The target is a PilZ domain-containing response regulator from Geobacteraceae.

Target sequence: MAYPKIMLVDDTRLILELEKSFLKLSHVDVVTAGNGAEALELIRKDPPDLIFMDMHMPVMDGIACCTELKADPFLCGIPVVMLTTAGKEEDRELAKAAGCDNFLTKPVDRRLFLDLARKYTNAVDRREQRLPCRLPALFLVGKAPAAGLVLDIGDGGVFVATKERLLLHQRLRLALYLEGERPVLLELKGWAAWLNEEGKRVHSSLPAGFGMEFLELGEEESAALKSYLASLRPEEPSAS

Starting nanobody, numbered sequentially along its chain: EVQLVESGGGLVQAGGSLRLSCVASGIDISTKAMAWYRQPPGNERDWVATIWKQLILYADSVKGRFTVSRDNAKNTLYLQMNSLEPEDTATYYCWDQFGDIWGQGTLVTVSS

Here is the predicted structure of the unmutated complex.
Amino acid sequence: MAYPKIMLVDDTRLILELEKSFLKLSHVDVVTAGNGAEALELIRKDPPDLIFMDMHMPVMDGIACCTELKADPFLCGIPVVMLTTAGKEEDRELAKAAGCDNFLTKPVDRRLFLDLARKYTNAVDRREQRLPCRLPALFLVGKAPAAGLVLDIGDGGVFVATKERLLLHQRLRLALYLEGERPVLLELKGWAAWLNEEGKRVHSSLPAGFGMEFLELGEEESAALKSYLASLRPEEPSAS
Amino acid sequence: EVQLVESGGGLVQAGGSLRLSCVASGIDISTKAMAWYRQPPGNERDWVATIWKQLILYADSVKGRFTVSRDNAKNTLYLQMNSLEPEDTATYYCWDQFGDIWGQGTLVTVSS
């Protein structure tokens, strides 16, 4: 089972690297192309799940590329977000006529970019807050438990540092002790939503391990988790 | 040098109880994921229980009958085994999961 694939098409290397950096915390594969002709070649070999396409490029521009994609019955379902220049209304009309699914105005803003990406794939970094922590964890993979260290935690998942090798989307159970004034032992079900493998790090600032997405939290588990997360956040100042 | 030494095994009648000990030297068990495994005669080692900080997990076959605990002052891991069955006959090992260090084992025989 593979990660969803997002294609970035732009003739400017700096913009490609910026957009790649926006996706570094997401559970996606990224592929890049320098123009529409290169993009079409790659798309026909291995179609992506979402395309961000610069409008003006040498060799083949984004309008021509999008038009060809949308005319192909096997490719027309791929969402295309066109990158346009502010104040160019005719460019937006051309992009609409080519069949693009949405627009993003340059210069590319990280928040808006990720918001649009989330519209088309749920594997992109959600605005779920992950708070740093260091919590011992045990998790069951097959016959026997393995030990790990939870290094960040949110209401939908955790990152677990471990030398144990998992398979992408492997189902698991995880036991976690939430320390604090009201300590609680949680047993959580979920799956390995992404892997941070020794030789292939998705997130270079984290050690080897995996991201776990929780499945079907009960009311008690959800409440305990929310209470713990609240205890880690500073209280907001009172509004007048 | 790290050593784990199990003791407390022996012969017991079905329905009886035993308490196994695993004395550690060279490591601080309070900072480790510690486990009990057992190897029935002619079979592979099977997981029994694991303790890591306040986290404790048991194999389904021993839940409700076995209790793992530790005494950090004595650097000792315990396995309290109640309501023993002939199927519990095995050599029992303790294991430091992080260091991958095993003890020599202690034999438990449960007669019918």

All structures and outcomes here are computed, not measured, and real binding may differ.

Computationally, the binder carrying W52E in CDR2 and Q97E in CDR3 binds less favorably than the working design, initially the starting nanobody. Both mutations add negative charge, but neither nanobody is placed reliably on the target, so contacts cannot explain the result. Both mutations are discarded.

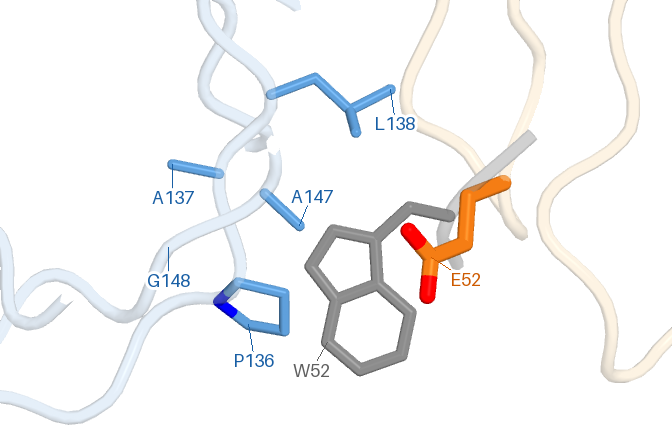
W52E near target P136, L138 and A147, with the old side chain gray, the new one orange and target residues blue. Here and below, any dashes link polar atoms that lie close in one sampled model; some don't hold up in repeat predictions, and the text doesn't count them.

In silico, L55S in CDR2 with F98L in CDR3 should lower affinity for the target. Each trims a hydrophobic side chain, but the binding position remains uncertain and the cause unclear. Neither is kept.

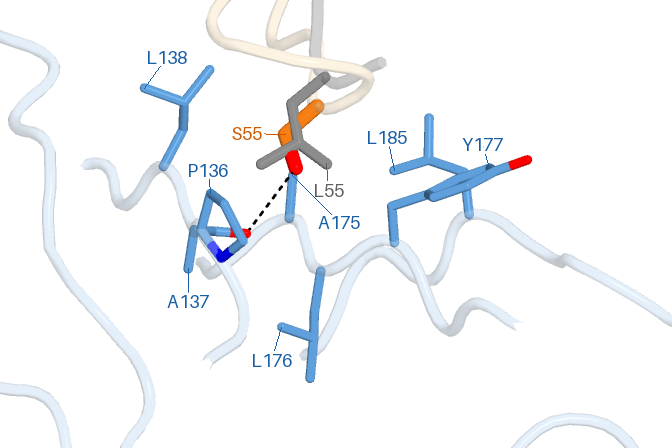
L55S near target L138, A175, Y177 and L185.

A design with T50V and L55I, both in CDR2, is predicted to be a tighter binder than the working design, and replaces it. A defined complex now emerges. Binder V50, with a methyl in place of threonine's hydroxyl, meets target L138 and P145, while binder I55 lies against target P136, A137, L138, A175, Y177 and L185. This largely nonpolar surface plausibly suits both side chains, though their contributions cannot be separated.

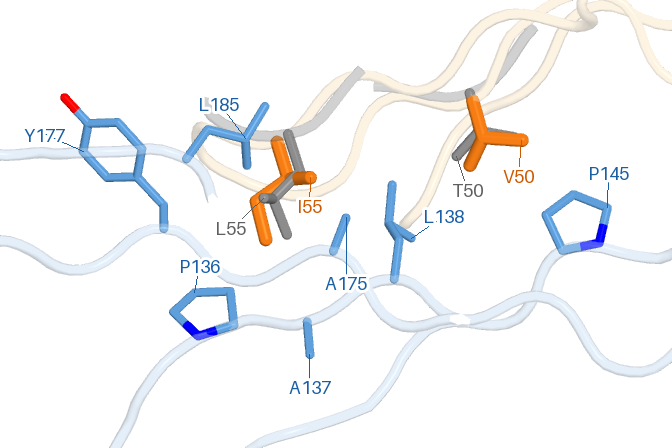
T50V and L55I near target L138, P145, A175 and Y177.

Carrying Q97L, the binder is expected to attach much less firmly. Binder Q97 hydrogen-bonds to the backbone of target P145 and A147 and touches A146. Leucine's side chain cannot form such bonds, which may explain why the complex becomes uncertain. Glutamine stays.

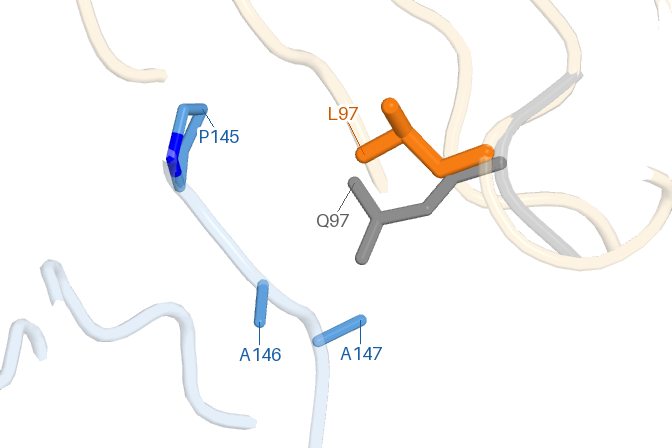
Q97L laid onto the earlier pose, beside target P145, A146 and A147.

Computationally, the binder with CDR2 mutations K53R and I55E compares very unfavorably with the working design, and is dropped. Binder K53 touches target P136, and binder I55 covers the nonpolar patch around target L138 and Y177. After mutation, no dependable placement remains. Burying a carboxylate on that patch is a likely cost, although the arginine may contribute.

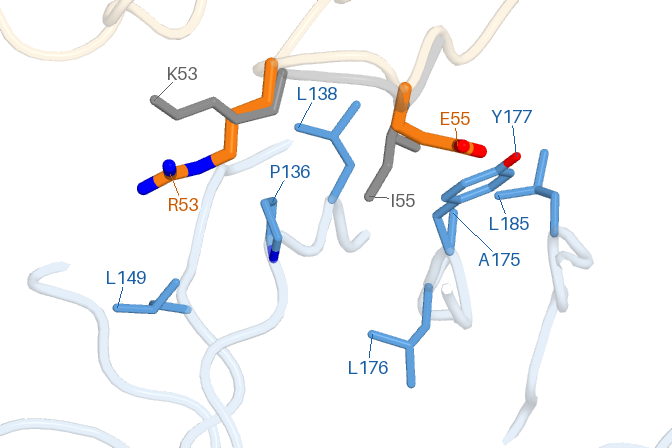
K53R and I55E laid onto the earlier pose, near target P136, L138 and Y177.

In silico, K53F with L57E, both in CDR2, should raise affinity, giving a new working design. The binder shifts on the target. Position 53 leaves target P136 to set its ring against Y177 and L185, and position 57 trades contact with target L138 for a salt bridge to R173. Binder W47, in the framework, moves from target L140 to K143 and A144, while binder W52 exchanges target P136 and A147 for A175. Either the aromatic packing or the charge pairing could drive the gain.

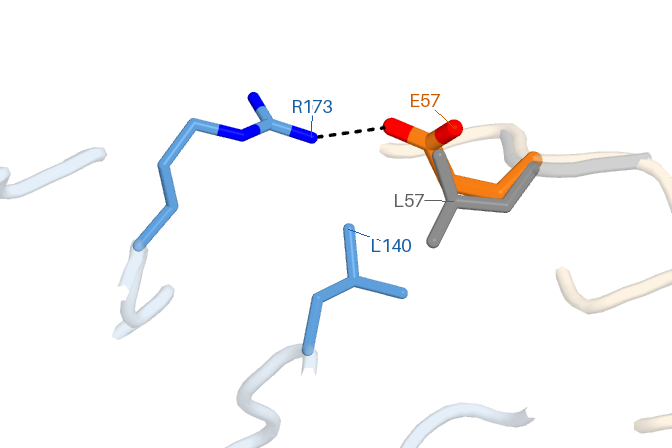
L57E near target L140 and R173, with the old binder laid onto the new pose.

The I55L design, which restores the starting residue, is predicted to bind more tightly still and is carried forward. Binder I55 rests against target A175, L185 and E187, whereas leucine only grazes these and L138. Elsewhere, binder Q54 gains a hydrogen bond to the backbone of target L185, and binder Q97 and F98 reach target L138. Leucine's shape may help by letting the rest of the interface settle.

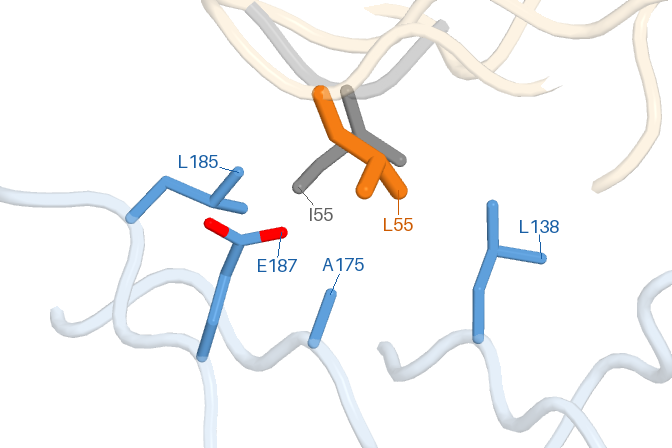
I55L beside target L138, A175, L185 and E187.

With Q54E and E57L in CDR2, the binder is predicted to hold far less firmly. Position 54 gives up target L185, backbone hydrogen bond included, for Y177. Position 57 keeps target L140 and adds L138, but loses the salt bridge to R173. Binder F53 also leaves target L185. New contacts from binder W47 and W52 apparently cannot compensate, and the pair is discarded.

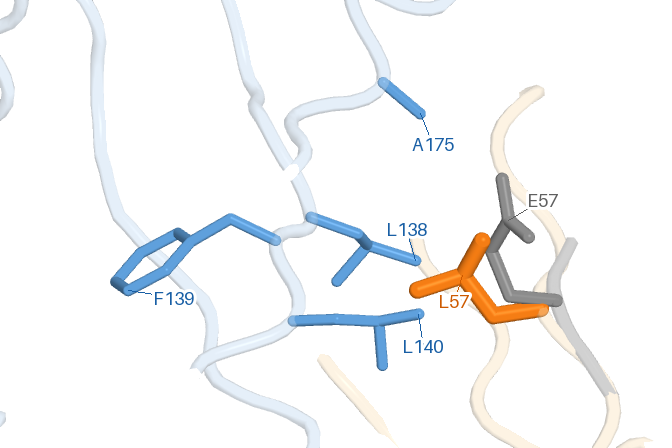
E57L near target L138, L140 and A175, with the old binder laid onto the new pose.

Computationally, the F98W binder compares unfavorably with the working design, which stands. Binder F98 contacts target P136, A137, L138 and A147. Tryptophan adds a hydrogen bond to the backbone of target G148 but loses L138. Although binder V50 and W52 also gain contacts, the larger ring may fit this pocket less well.

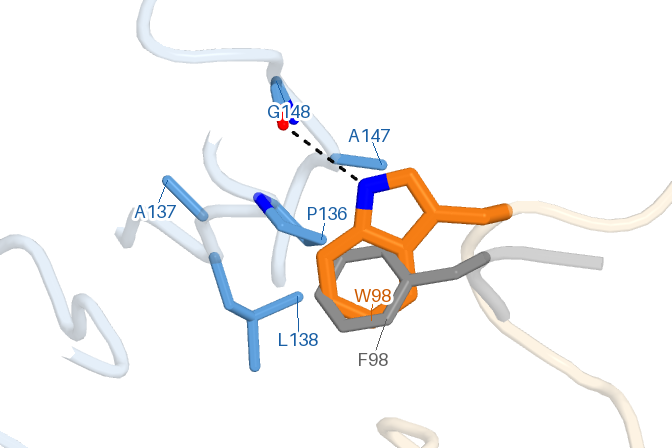
F98W among target P136, A137, L138, A147 and G148.

In silico, F53K with E57L should lower affinity sharply, so neither reversion is kept. The binder shifts, and position 53 retreats from target Y177 and L185 to P136. Position 57 again exchanges the salt bridge to target R173 for contact with L138. The result supports the phenylalanine and glutamate as a pair, without showing which matters more.

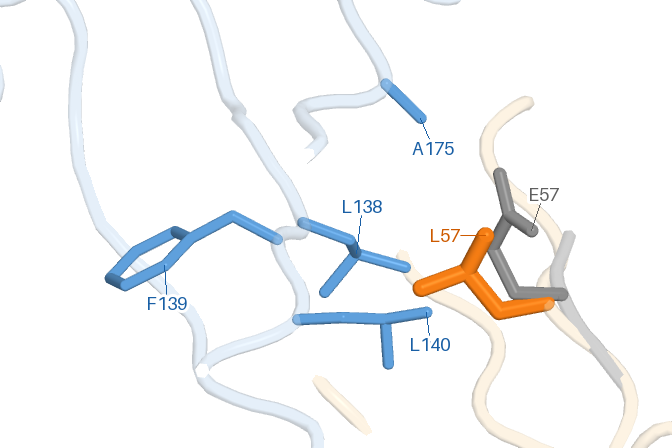
E57L beside target L138, L140 and A175, with the old binder laid onto the new pose.

The F98L design is probably indistinguishable from the working design in predicted affinity. Leucine loses target A137 but keeps P136, L138 and A147, suggesting that nonpolar reach matters more here than aromaticity. Phenylalanine is retained.

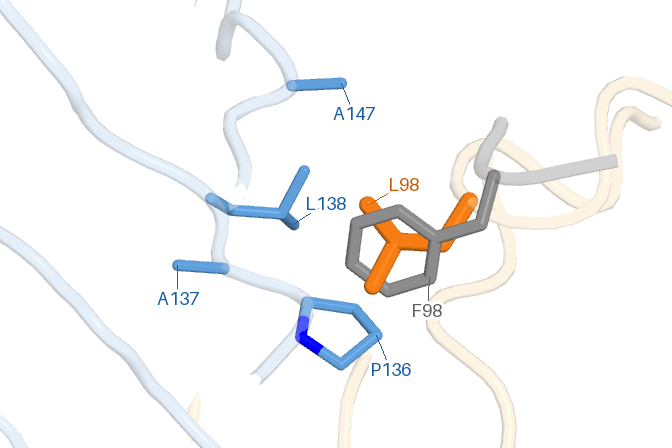
F98L among target P136, A137, L138 and A147.

Carrying A33V in CDR1 and F98P, the binder is expected to attach much more loosely. Binder A33 sits against target L138, which the larger valine only brushes. Proline at 98 makes no lasting contact and may distort CDR3. Binder Q54 and Q97 also lose their hydrogen bonds to the backbone of target L185 and P145, respectively. The blame cannot be divided, and both mutations are dropped.

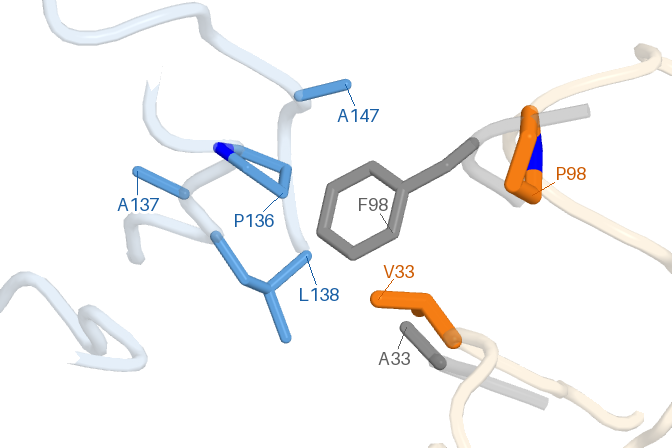
A33V and F98P near target P136, A137, L138 and A147.

Computationally, the F98V binder binds less favorably than the working design and is set aside. Valine keeps only target P136 and seems too short to span the pocket. Like tryptophan, and unlike leucine, it misses target L138.

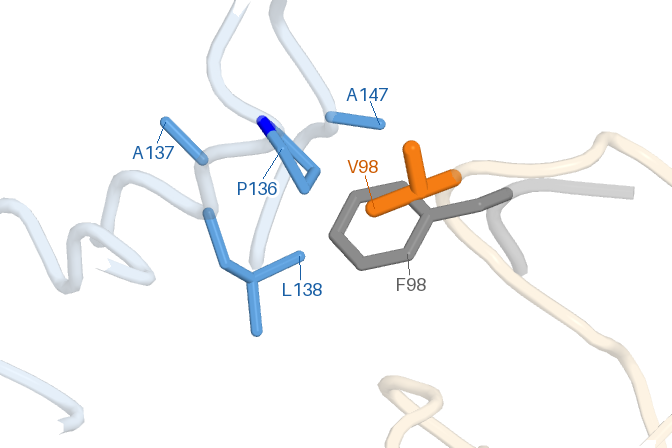
F98V near target P136, A137, L138 and A147.

In silico, A33E should lower affinity greatly. Binder alanine's methyl contacts target L138, whereas with glutamate the model finds no reliable complex. A larger, charged side chain probably fits poorly against this hydrophobic residue, so alanine stays.

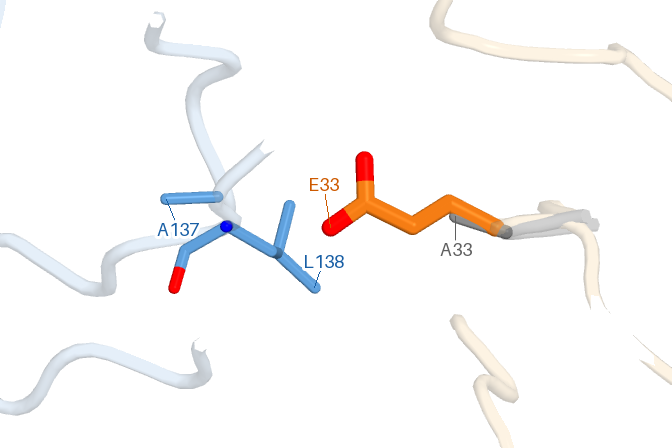
A33E beside target A137 and L138.

The design with L55T and Q97V is predicted to be a far looser binder, and is discarded. Binder T55 replaces leucine's light contacts with hydrogen bonds to target R173 and E187. Binder V97 still touches target L138 but loses the hydrogen bond to the P145 backbone. The binder shifts, its W52 leaving target A137 and Y177 for L140 and E187. The new polar contacts seem not to offset these losses, though neither mutation is isolated.

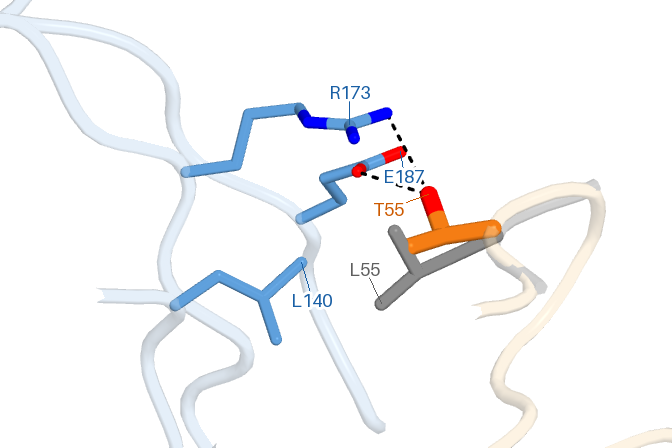
L55T near target L140, R173 and E187, with the old binder laid onto the new pose.

The best design overall carries T50V, K53F and L57E. It forms a confidently modelled complex and is predicted to bind far better than the starting nanobody.

Final sequence: EVQLVESGGGLVQAGGSLRLSCVASGIDISTKAMAWYRQPPGNERDWVAVIWFQLIEYADSVKGRFTVSRDNAKNTLYLQMNSLEPEDTATYYCWDQFGDIWGQGTLVTVSS

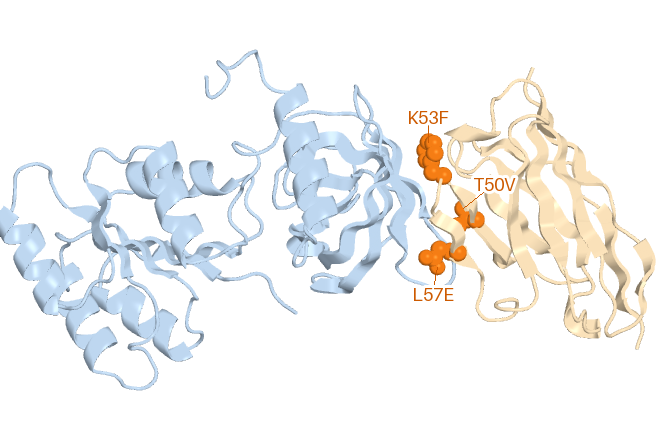
The whole final complex, with the target pale blue, the binder pale orange and side chains that differ from the start as orange spheres.

The predictions favor a binder that covers the target's nonpolar strands around L138, A175, Y177 and L185. Binder W52 and F53 supply aromatic surface there, while binder W47 and V50 meet the target loop at P145. Binder position 33 suits a small nonpolar residue, 55 prefers leucine to isoleucine, and 98 takes phenylalanine or leucine, each reaching target L138.

The favored polar contacts are specific: binder Q97 with the backbone of target P145, binder Q54 with the backbone of target L185, and binder E57 with target R173. The support for Q54 and E57 comes only from paired mutations. The predictions discourage placing charge against the hydrophobic patch, replacing binder Q97 with a nonpolar residue, and making binder position 98 too short or too bulky, even when the change brings a new hydrogen bond.